# Mutational variants of a nanobody against FliT

The target was the flagella biosynthesis regulatory protein FliT, from Enterobacterales.

Target sequence: MEANLGLLQHYQQLLATSTAMLVLTKSGRWDELIAYEVDYLSAVEKLTRFQDASEIAPHLQAQIRPILKQILDNEVELKALLNQRMEELRALVGQTSRQHNLNAAYGRLSGNILFPNDL

Starting nanobody, numbered sequentially along its chain: QLQLVESGGGLVQAGGSMRLSCAASGSVRVISAGWHRQAPGKQRELVAAIVLGIPIYDDSVKGRFTISRDNTKNTVYLQMNSLKVEDTAVYYCARNTGLGYEGPEYWGQGTQVTVSS

This is the structural model for those sequences.
């Protein structure tokens, strides 16, 4: 049973959002990153609901796997950059205001991104 | 909250097969579900996971292990074939649920898999 082309496009869109988040993080555009995180998490939730009652055809799985691998690689890099930024901010600014914003973004990404710290 | 119940571990001779099961109690949508293992004196490592519907395997088990899911039973399986002594470890099922603020990642208590030569 072949999965439709719309499913592949959903994974492609997720990768595009993940890539944009990485660019924003590298550019220090934190307010824009938070908005993209909301879109990313919404897209992830949509994909999990879509897959609950269905199986993805093996041929389609082969097309999706490299896309998902790139998303996972982006997540690893994103977490590393966010950790680095949080350490820099601790050195420069008060912990309460700046750390709170980064903790909110970091917590959402690390808790719902595909490779939590201990996996 | 999500509780994970593992079964299927034990002793098996090299070249043999074993199937692990991980049933989840609770109706919580998950991003990934899978298996990790920890050999004595080593760090816990990923074995296999279904991530957003896609099976992902560590290179050391690719072609020998198969992960599958039965959504009607909320259960994830790990079929282990052609077992090797180096596959000896405590195997943990794990699930990543929801946003980080909404729920932590869950682990089972682990099941021992021992492969004898």
């Amino acid at each position: 049973m072949e999965a439709n082309l719309g499913l592949l496009q959903h994974y492609q869109q997720l990768l595009a959002t993940s890539t944009a988040m990485l660019v924003l993080t590298k550019s220090g555009r934190w307010d824009e990153l938070i908005a993209y995180e909301v879109d990313y998490l919404s897209a992830v939730e949509k994909l999990t609901r879509f897959q609950d009652a269905s199986e993805i055809a093996p041929h389609l799985q082969a097309q999706i796997r490299p896309i998902l691998k790139q998303i996972l690689d982006n997540e690893v890099e994103l977490k590393a950059l966010l950790n680095q930024r949080m350490e820099e901010l601790r050195a420069l600014v008060g912990q309460t205001s700046r750390q709170h914003n980064l903790n909110a973004a970091y917590g959402r990404l690390s808790g719902n991104i595909l490779f939590p710290n201990d996996l | 909250q999500l509780q994970l119940v593992e079964s299927g571990g034990g002793l098996v001779q090299a070249g043999g097969s074993m199937r692990l099961s991980c049933a989840a109690s609770g109706s919580v949508r998950v991003i990934s579900a899978g298996w990790h293992r920890q050999a004595p004196g080593k760090q816990r490592e990923l074995v296999a996971a279904i991530v957003l519907g896609i099976p992902i395997y560590d290179d050391s088990v690719k072609g020998r292990f198969t992960i599958s899911r039965d959504n009607t039973k909320n259960t994830v399986y790990l079929q282990m074939n052609s077992l090797k002594v180096e596959d000896t470890a405590v195997y943990y099922c794990a699930r990543n649920t929801g946003l980080g603020y909404e729920g932590p990642e869950y682990w089972g208590q682990g099941t021992q898999v021992t492969v004898s030569s």

All structures and binding effects described here were predicted by computation, and none was measured.

## R29Y

In CDR1 of the starting binder, which served as the first reference, R29 formed a salt bridge with target D52, hydrogen-bonded to the T48 backbone and lay against T48 and R49. With R29Y, predicted binding weakened.

The pose shifted, and the tyrosine hydrogen-bonded to the backbone of target V44 and E45. These bonds apparently did not make up for the lost charge pairing.

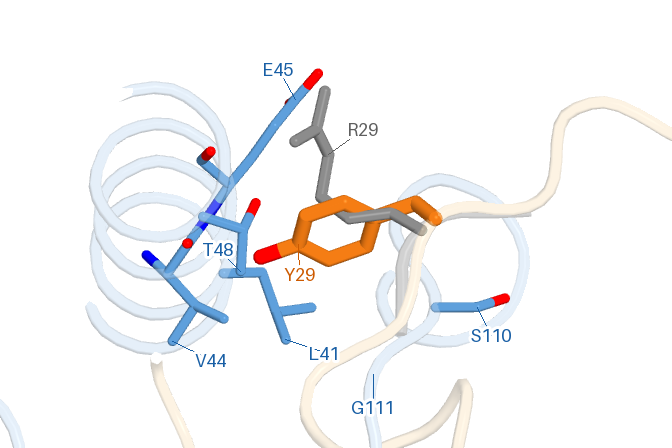
R29Y near target V44, E45 and T48, with the old binder laid onto the new pose, the old side chain gray, the new one orange and target residues blue. Each close-up shows one of several predicted models, with close polar atoms joined by dashes; the text counts only contacts that most of the models share.

## G53F

G53 in the binder's CDR2 only grazed target Y11 and I56. As a result of G53F, predicted affinity fell.

The variant could not be placed reliably on FliT, so its contacts offered no explanation. A bulky ring may have been hard to accommodate where there had been no side chain.

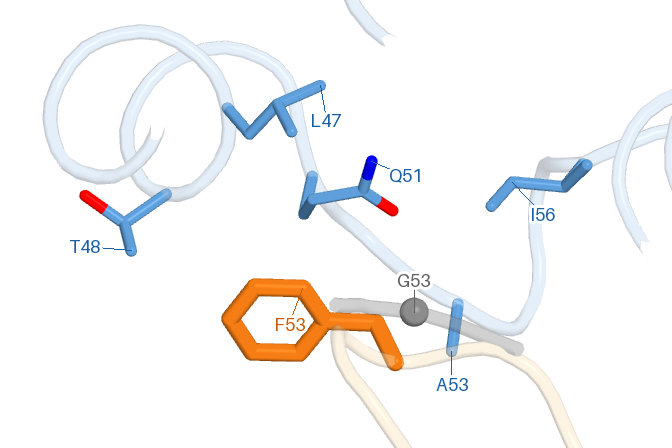
G53F beside target L47, Q51, A53 and I56.

## P55T/E105Q

The backbone of binder P55, in CDR2, hydrogen-bonded to target R65, while E105 in CDR3 rested against target P116. In the computational screen, P55T/E105Q was predicted to strengthen binding, and this variant became the reference.

T55 bonded to target Q61 and R65 through both backbone and side chain, and binder R69 gained a bond to the target Q51 backbone. Q105 made no lasting contact. Threonine offers a backbone NH and a hydroxyl that proline lacks, a plausible source of the gain, although neither mutation was tested alone.

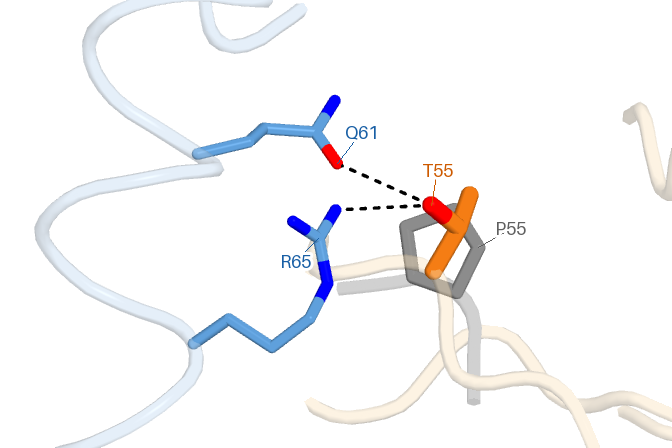
P55T with target Q61 and R65.

## Y101L/E102F

In CDR3, Y101 lay against target R108 and made a backbone hydrogen bond to target N112, whereas E102 had no consistent partner. Given Y101L/E102F, the variant was expected to fall short of the reference in binding.

Both new side chains met target E75 in an altered pose, and the phenylalanine also reached target L78, L109 and N112. Binder L52 lost its backbone bond to target Y11, and binder R29 left target T48 and R49. The new packing probably cost more than it supplied.

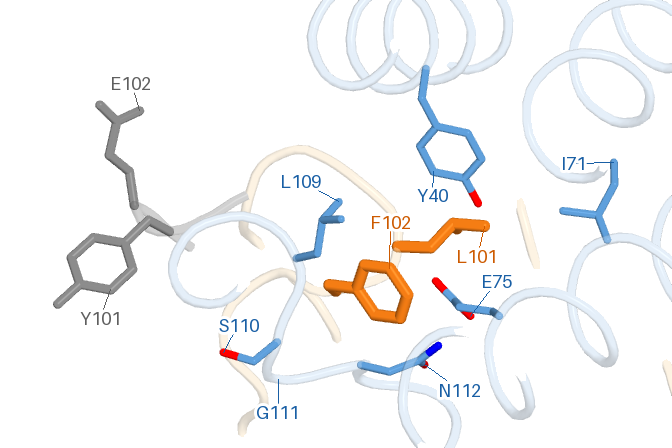
Y101L/E102F near target E75, L109 and N112, with the old binder laid onto the new pose.

## G53L

In the reference, the backbone of binder G53 hydrogen-bonded to target Q51. The mutation was G53L, and predicted affinity worsened sharply.

Leucine contacted target L7, F50, Q51 and I56, but the backbone bond disappeared and the pose moved. Together with G53F, this suggested that the loop depended on the small size or conformational freedom of glycine.

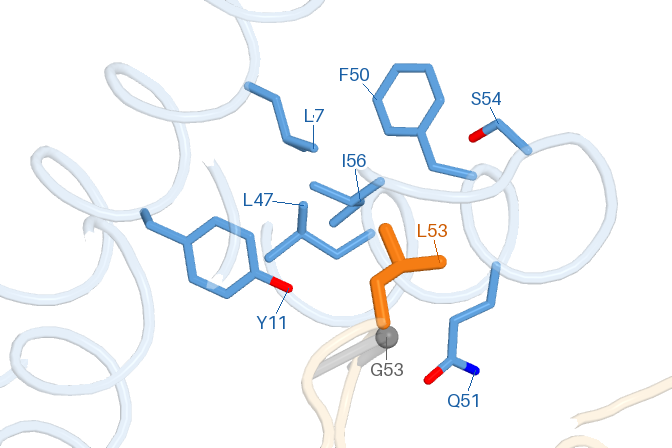
G53L among target L7, F50, Q51 and I56.

## I31L/G100Y

I31 in CDR1 brushed target V44, T48 and Q51, and G100 in CDR3 was in marginal contact with target N112 and I113. On evaluation, I31L/G100Y was predicted to bind about as strongly as the reference, and it was not carried forward.

L31 settled against target V44 and T48, and Y100 against target E75 and L78, while binder R29 lost its salt bridge to target D52. Gains and losses may have cancelled.

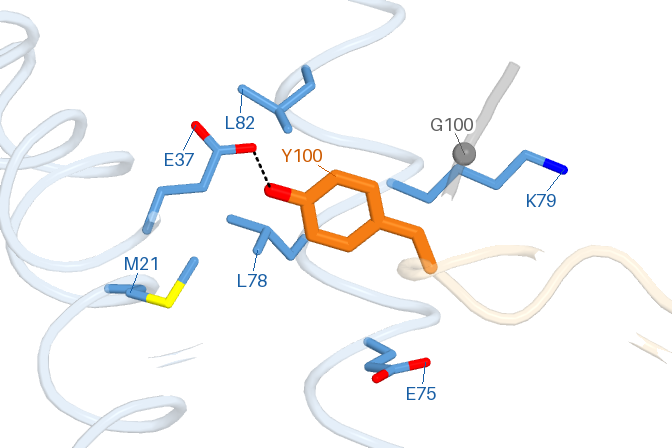
G100Y near target E75 and L78, with the old binder superimposed on the new pose.

## R29N/T55G

Binder R29 paired with target D52, and binder T55 hydrogen-bonded to target Q61 and R65. With R29N/T55G, modelled binding weakened greatly.

N29 found no stable partner, G55 kept only a backbone bond to target R65, and binder R69 lost its bond to target Q51. Stripping polar contacts from both loops probably caused the decline, though the share of each mutation was unresolved.

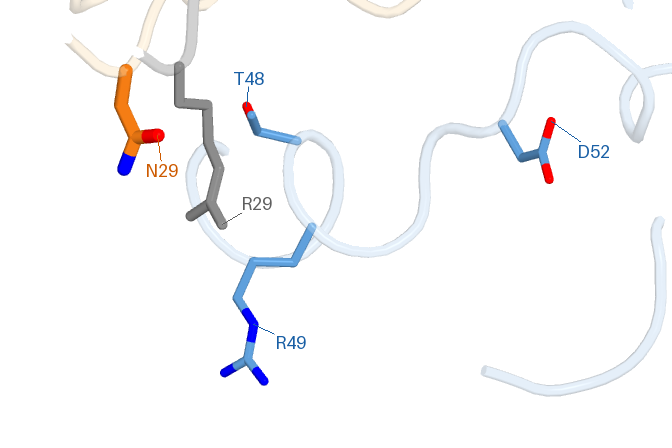
R29N with target T48, R49 and D52.

## I56L

Binder I56, in CDR2, made only glancing contact with target L68 and L72. As a result of I56L, predicted affinity rose, and the mutation joined the reference.

The pose adjusted, and leucine lay against target R65 and K69. Both have long aliphatic stems beneath their charged tips, and moving the side-chain branch away from the binder's backbone may have improved the fit against them.

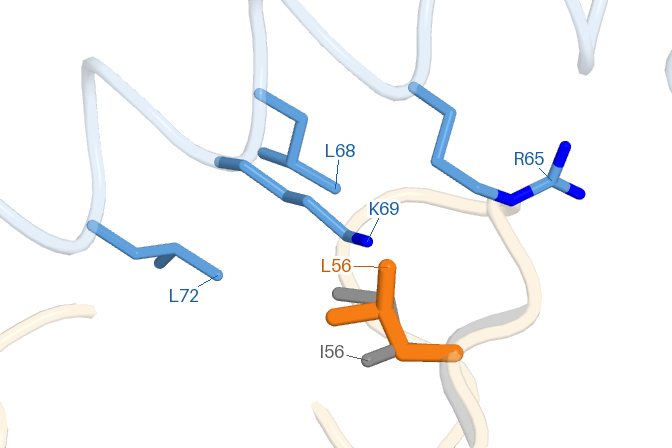
I56L beside target R65, L68, K69 and L72.

## E102Y

Binder E102 now formed a salt bridge with target K79. E102Y was predicted to weaken binding.

The tyrosine met target Y40 and I113 in a shifted pose. The salt bridge was gone, as were backbone bonds from binder V30 to target Q51 and from binder L52 to target Y11 and Q51. The glutamate may have helped to hold that reference in its orientation.

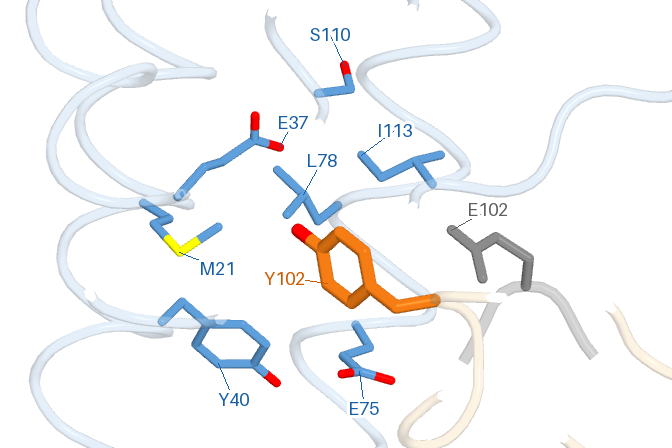
E102Y near target Y40 and I113, with the old binder laid onto the new pose.

## I31F

Binder I31 rested against target V44. Given I31F, the variant was expected to bind less well than the reference.

The ring touched target T48 and L114 in place of V44. Since leucine had been tolerated in a double mutant, a smaller aliphatic side chain seemed better suited to this site.

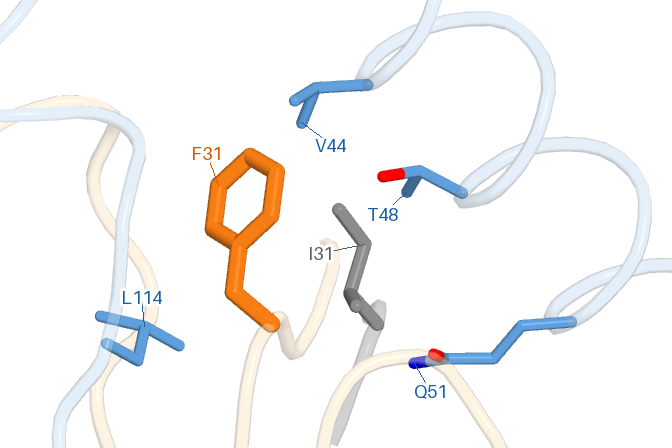
I31F with target V44, T48, Q51 and L114.

## L99Y

L99 in CDR3 contacted target Y40 and E75. The mutation was L99Y, and computed affinity improved, making this variant the reference.

Tyrosine lay across target L41 and V44. In the accompanying change of pose, binder L46 and V51 gained contact with target F115, and binder L52 with target L114. The benefit probably came from this wider hydrophobic contact as well as from the ring itself.

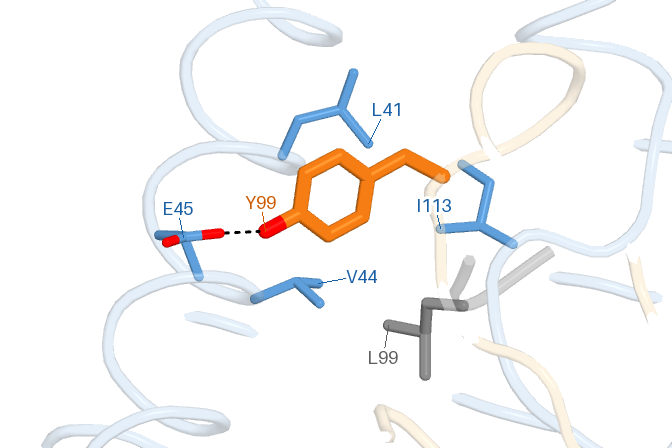
L99Y near target L41 and V44, with the old binder superimposed on the new pose.

## G53P

Binder G53 still made its backbone hydrogen bond to target Q51. On evaluation, the G53P variant was predicted to bind far more weakly than the reference.

Proline touched target L7, F50 and I56 but lacked that bond. Despite some gains elsewhere, binder R29 lost its salt bridge, by then with target E45, and binder T55 its backbone bond to target Q61. Proline restricts the backbone and has no NH, and the results for phenylalanine and leucine likewise pointed to a need for glycine.

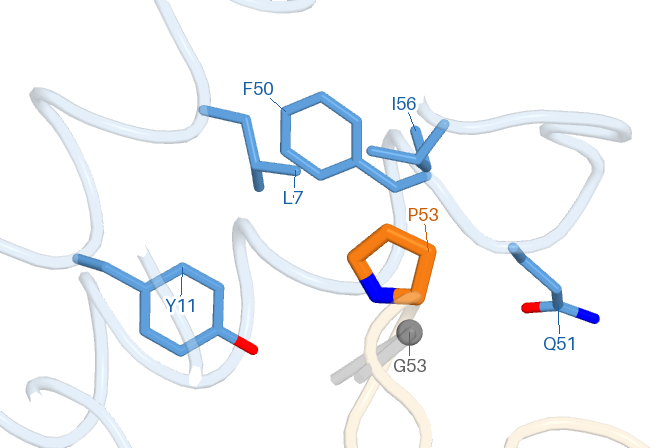
G53P among target L7, F50, Q51 and I56.

## I50Y/T55L

In CDR2, I50 skimmed target Q51, and T55 bonded to target Q61 and R65. With I50Y/T55L, predicted binding weakened.

Y50 made no persistent contact. L55 preserved the backbone bonds but could not form those of the threonine hydroxyl. That loss was a likely cause, although an effect of I50Y could not be excluded.

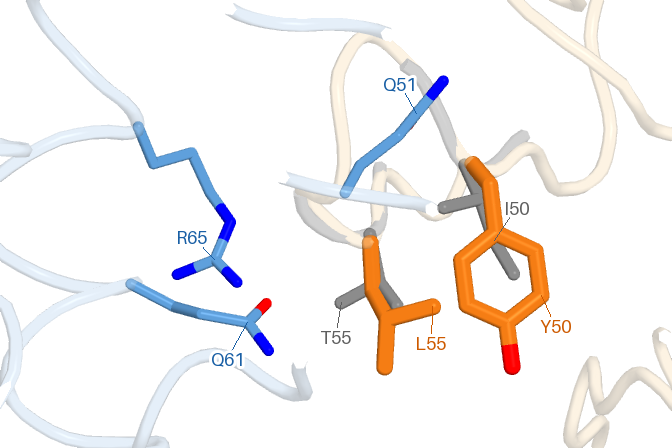
I50Y/T55L with target Q51, Q61 and R65.

## G34S

G34 in CDR1 had no regular contact with FliT. As a result of G34S, predicted affinity was essentially neither gained nor lost, and the reference was retained.

Serine reached target P116, and binder L52 picked up target T48. These additions were apparently too modest to matter.

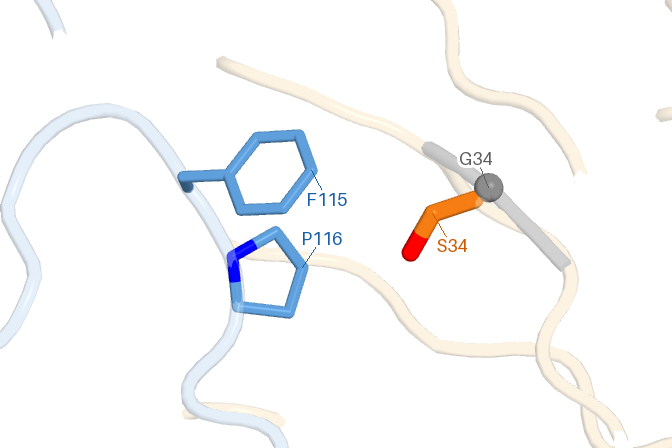
G34S beside target F115 and P116.

## L52Y

L52 in CDR2 nestled against target Y11, L47 and L114, with a backbone bond to Y11. In the screen, L52Y was predicted to weaken binding severely.

The backbone bond survived, but the pose changed, and the tyrosine contacted target L14, V44 and L68 and hydrogen-bonded to E75. The larger, more polar side chain probably did not fit the space that leucine had occupied.

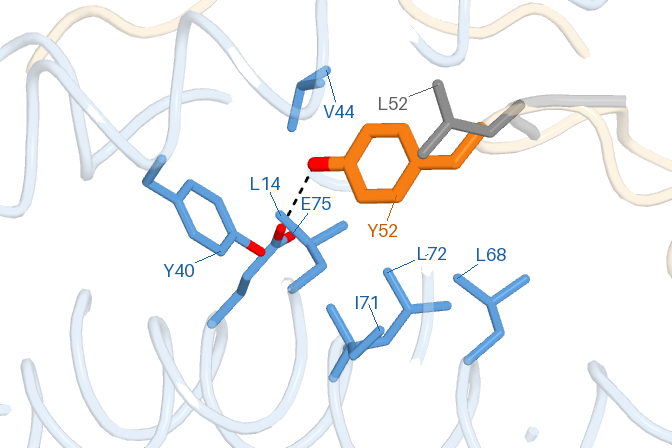
L52Y among target L14, V44, L68 and E75.

## I54W

I54 in CDR2 sat among target Y11, Q61, I64, R65 and L68. Given I54W, the variant was expected to fall far short of the reference in binding.

Tryptophan kept those neighbours, added target A53 and I56, and hydrogen-bonded to Y11. However, binder L52 lost its backbone bond to target Y11, and binder V51 parted from target L68 and F115. The large ring seemed to make its contacts at the expense of the surrounding loop.

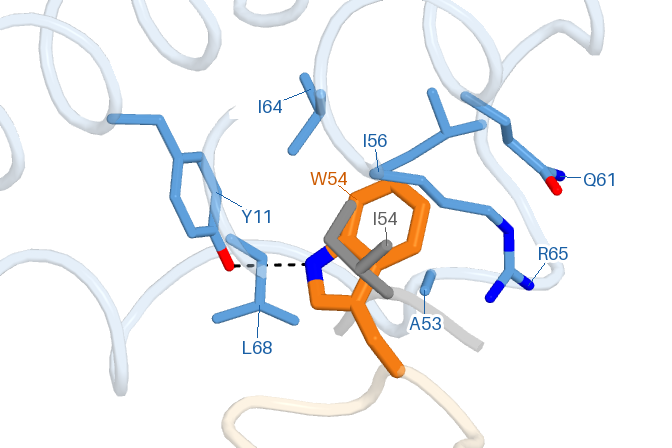
I54W surrounded by target Y11, Q61, I64, R65 and L68.

## Y101H

Binder Y101 leaned on target R108. The mutation was Y101H, and predicted affinity was roughly maintained, so the reference kept its tyrosine.

Histidine contacted target Y106, G107 and S110, with a backbone-to-backbone bond to G107 and a side-chain bond to S110. A different polar ring could apparently find contacts of similar value.

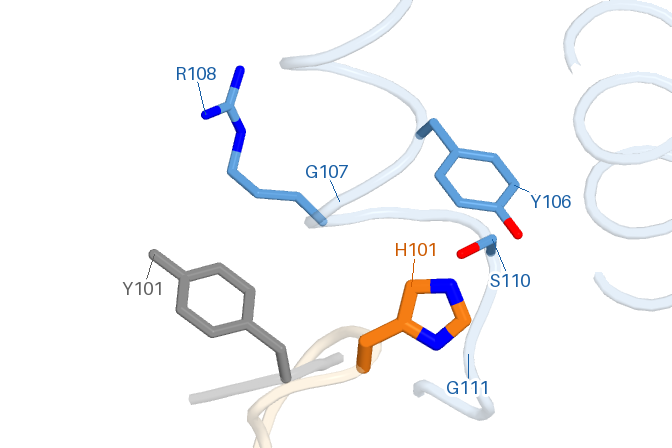
Y101H with target Y106, G107, R108 and S110.

## Y99L/Y101L

Binder Y99 covered target L41 and V44, and binder Y101 touched target R108. On evaluation, Y99L/Y101L was predicted to bind more weakly than the reference.

In the shifted pose, L99 met target Y40 and V44, while L101 scarcely reached target L72. Binder L46 and V51 lost target F115, and binder R29 lost its salt bridge to target E45. The result agreed with the earlier benefit of L99Y, but left the separate effect of Y101L unknown.

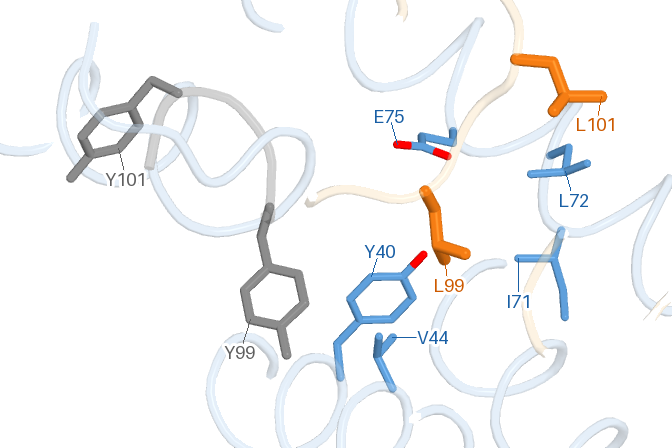
Y99L/Y101L near target Y40, V44 and L72, with the old binder laid onto the new pose.

## I54M/L56Q

Binder I54 contacted target Y11, Q61, I64, R65 and L68, and binder L56 lay along target R65 and K69. With I54M/L56Q, predicted binding weakened greatly.

Methionine lost target R65, and glutamine only brushed target R65 and L68. As the pose moved, binder L46 and V51 lost target F115, and V51 also lost target L68. Exchanging branched hydrophobic residues for a flexible one and a polar one probably loosened CDR2, though their effects were not separated.

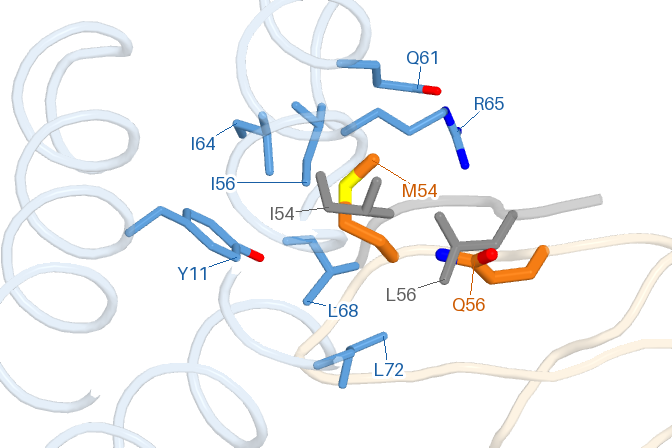
I54M/L56Q with target Y11, Q61, I64, R65 and L68.

## P55T/I56L/L99Y/E105Q and the preferences of FliT

The best design overall carried P55T/I56L/L99Y/E105Q. It was predicted to bind far better than the starting nanobody, and its interface was modelled with confidence.

Final sequence: QLQLVESGGGLVQAGGSMRLSCAASGSVRVISAGWHRQAPGKQRELVAAIVLGITLYDDSVKGRFTISRDNTKNTVYLQMNSLKVEDTAVYYCARNTGYGYEGPQYWGQGTQVTVSS

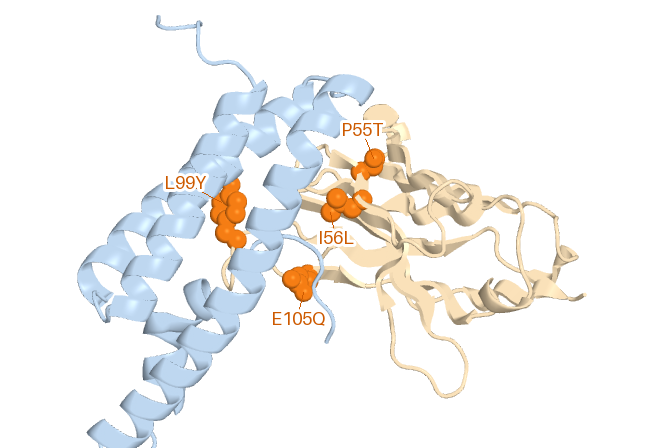
The final complex, with FliT pale blue, the binder pale orange and the side chains of P55T/I56L/L99Y/E105Q as orange spheres.

The predictions placed CDR2 at the centre of recognition. They favored medium-sized, branched hydrophobic residues there: L52 against target Y11, L47 and L114, I54 between target Y11 and the helix bearing Q61 to L68, and L56 along target R65 and K69. Binder V51 extended this surface to target F115. Between the hydrophobic residues, glycine was preferred at position 53, where the backbone bonded to target Q51, and threonine appeared to suit position 55, where it bonded to target Q61 and R65.

Around this core, the predictions favored arginine at binder position 29, finally paired with target E45, an aliphatic residue at 31, and tyrosine at 99 over target L41 and V44. Binder position 101 accepted tyrosine or histidine, and position 34 glycine or serine.

The changes to avoid were large aromatic rings at binder positions 31, 52 and 54, replacement of G53, and removal of side chains engaged in salt bridges. New contacts were a poor guide by themselves, since several variants gained them while disturbing the CDR2 backbone bonds to target Y11 and Q51, and were predicted to bind more weakly.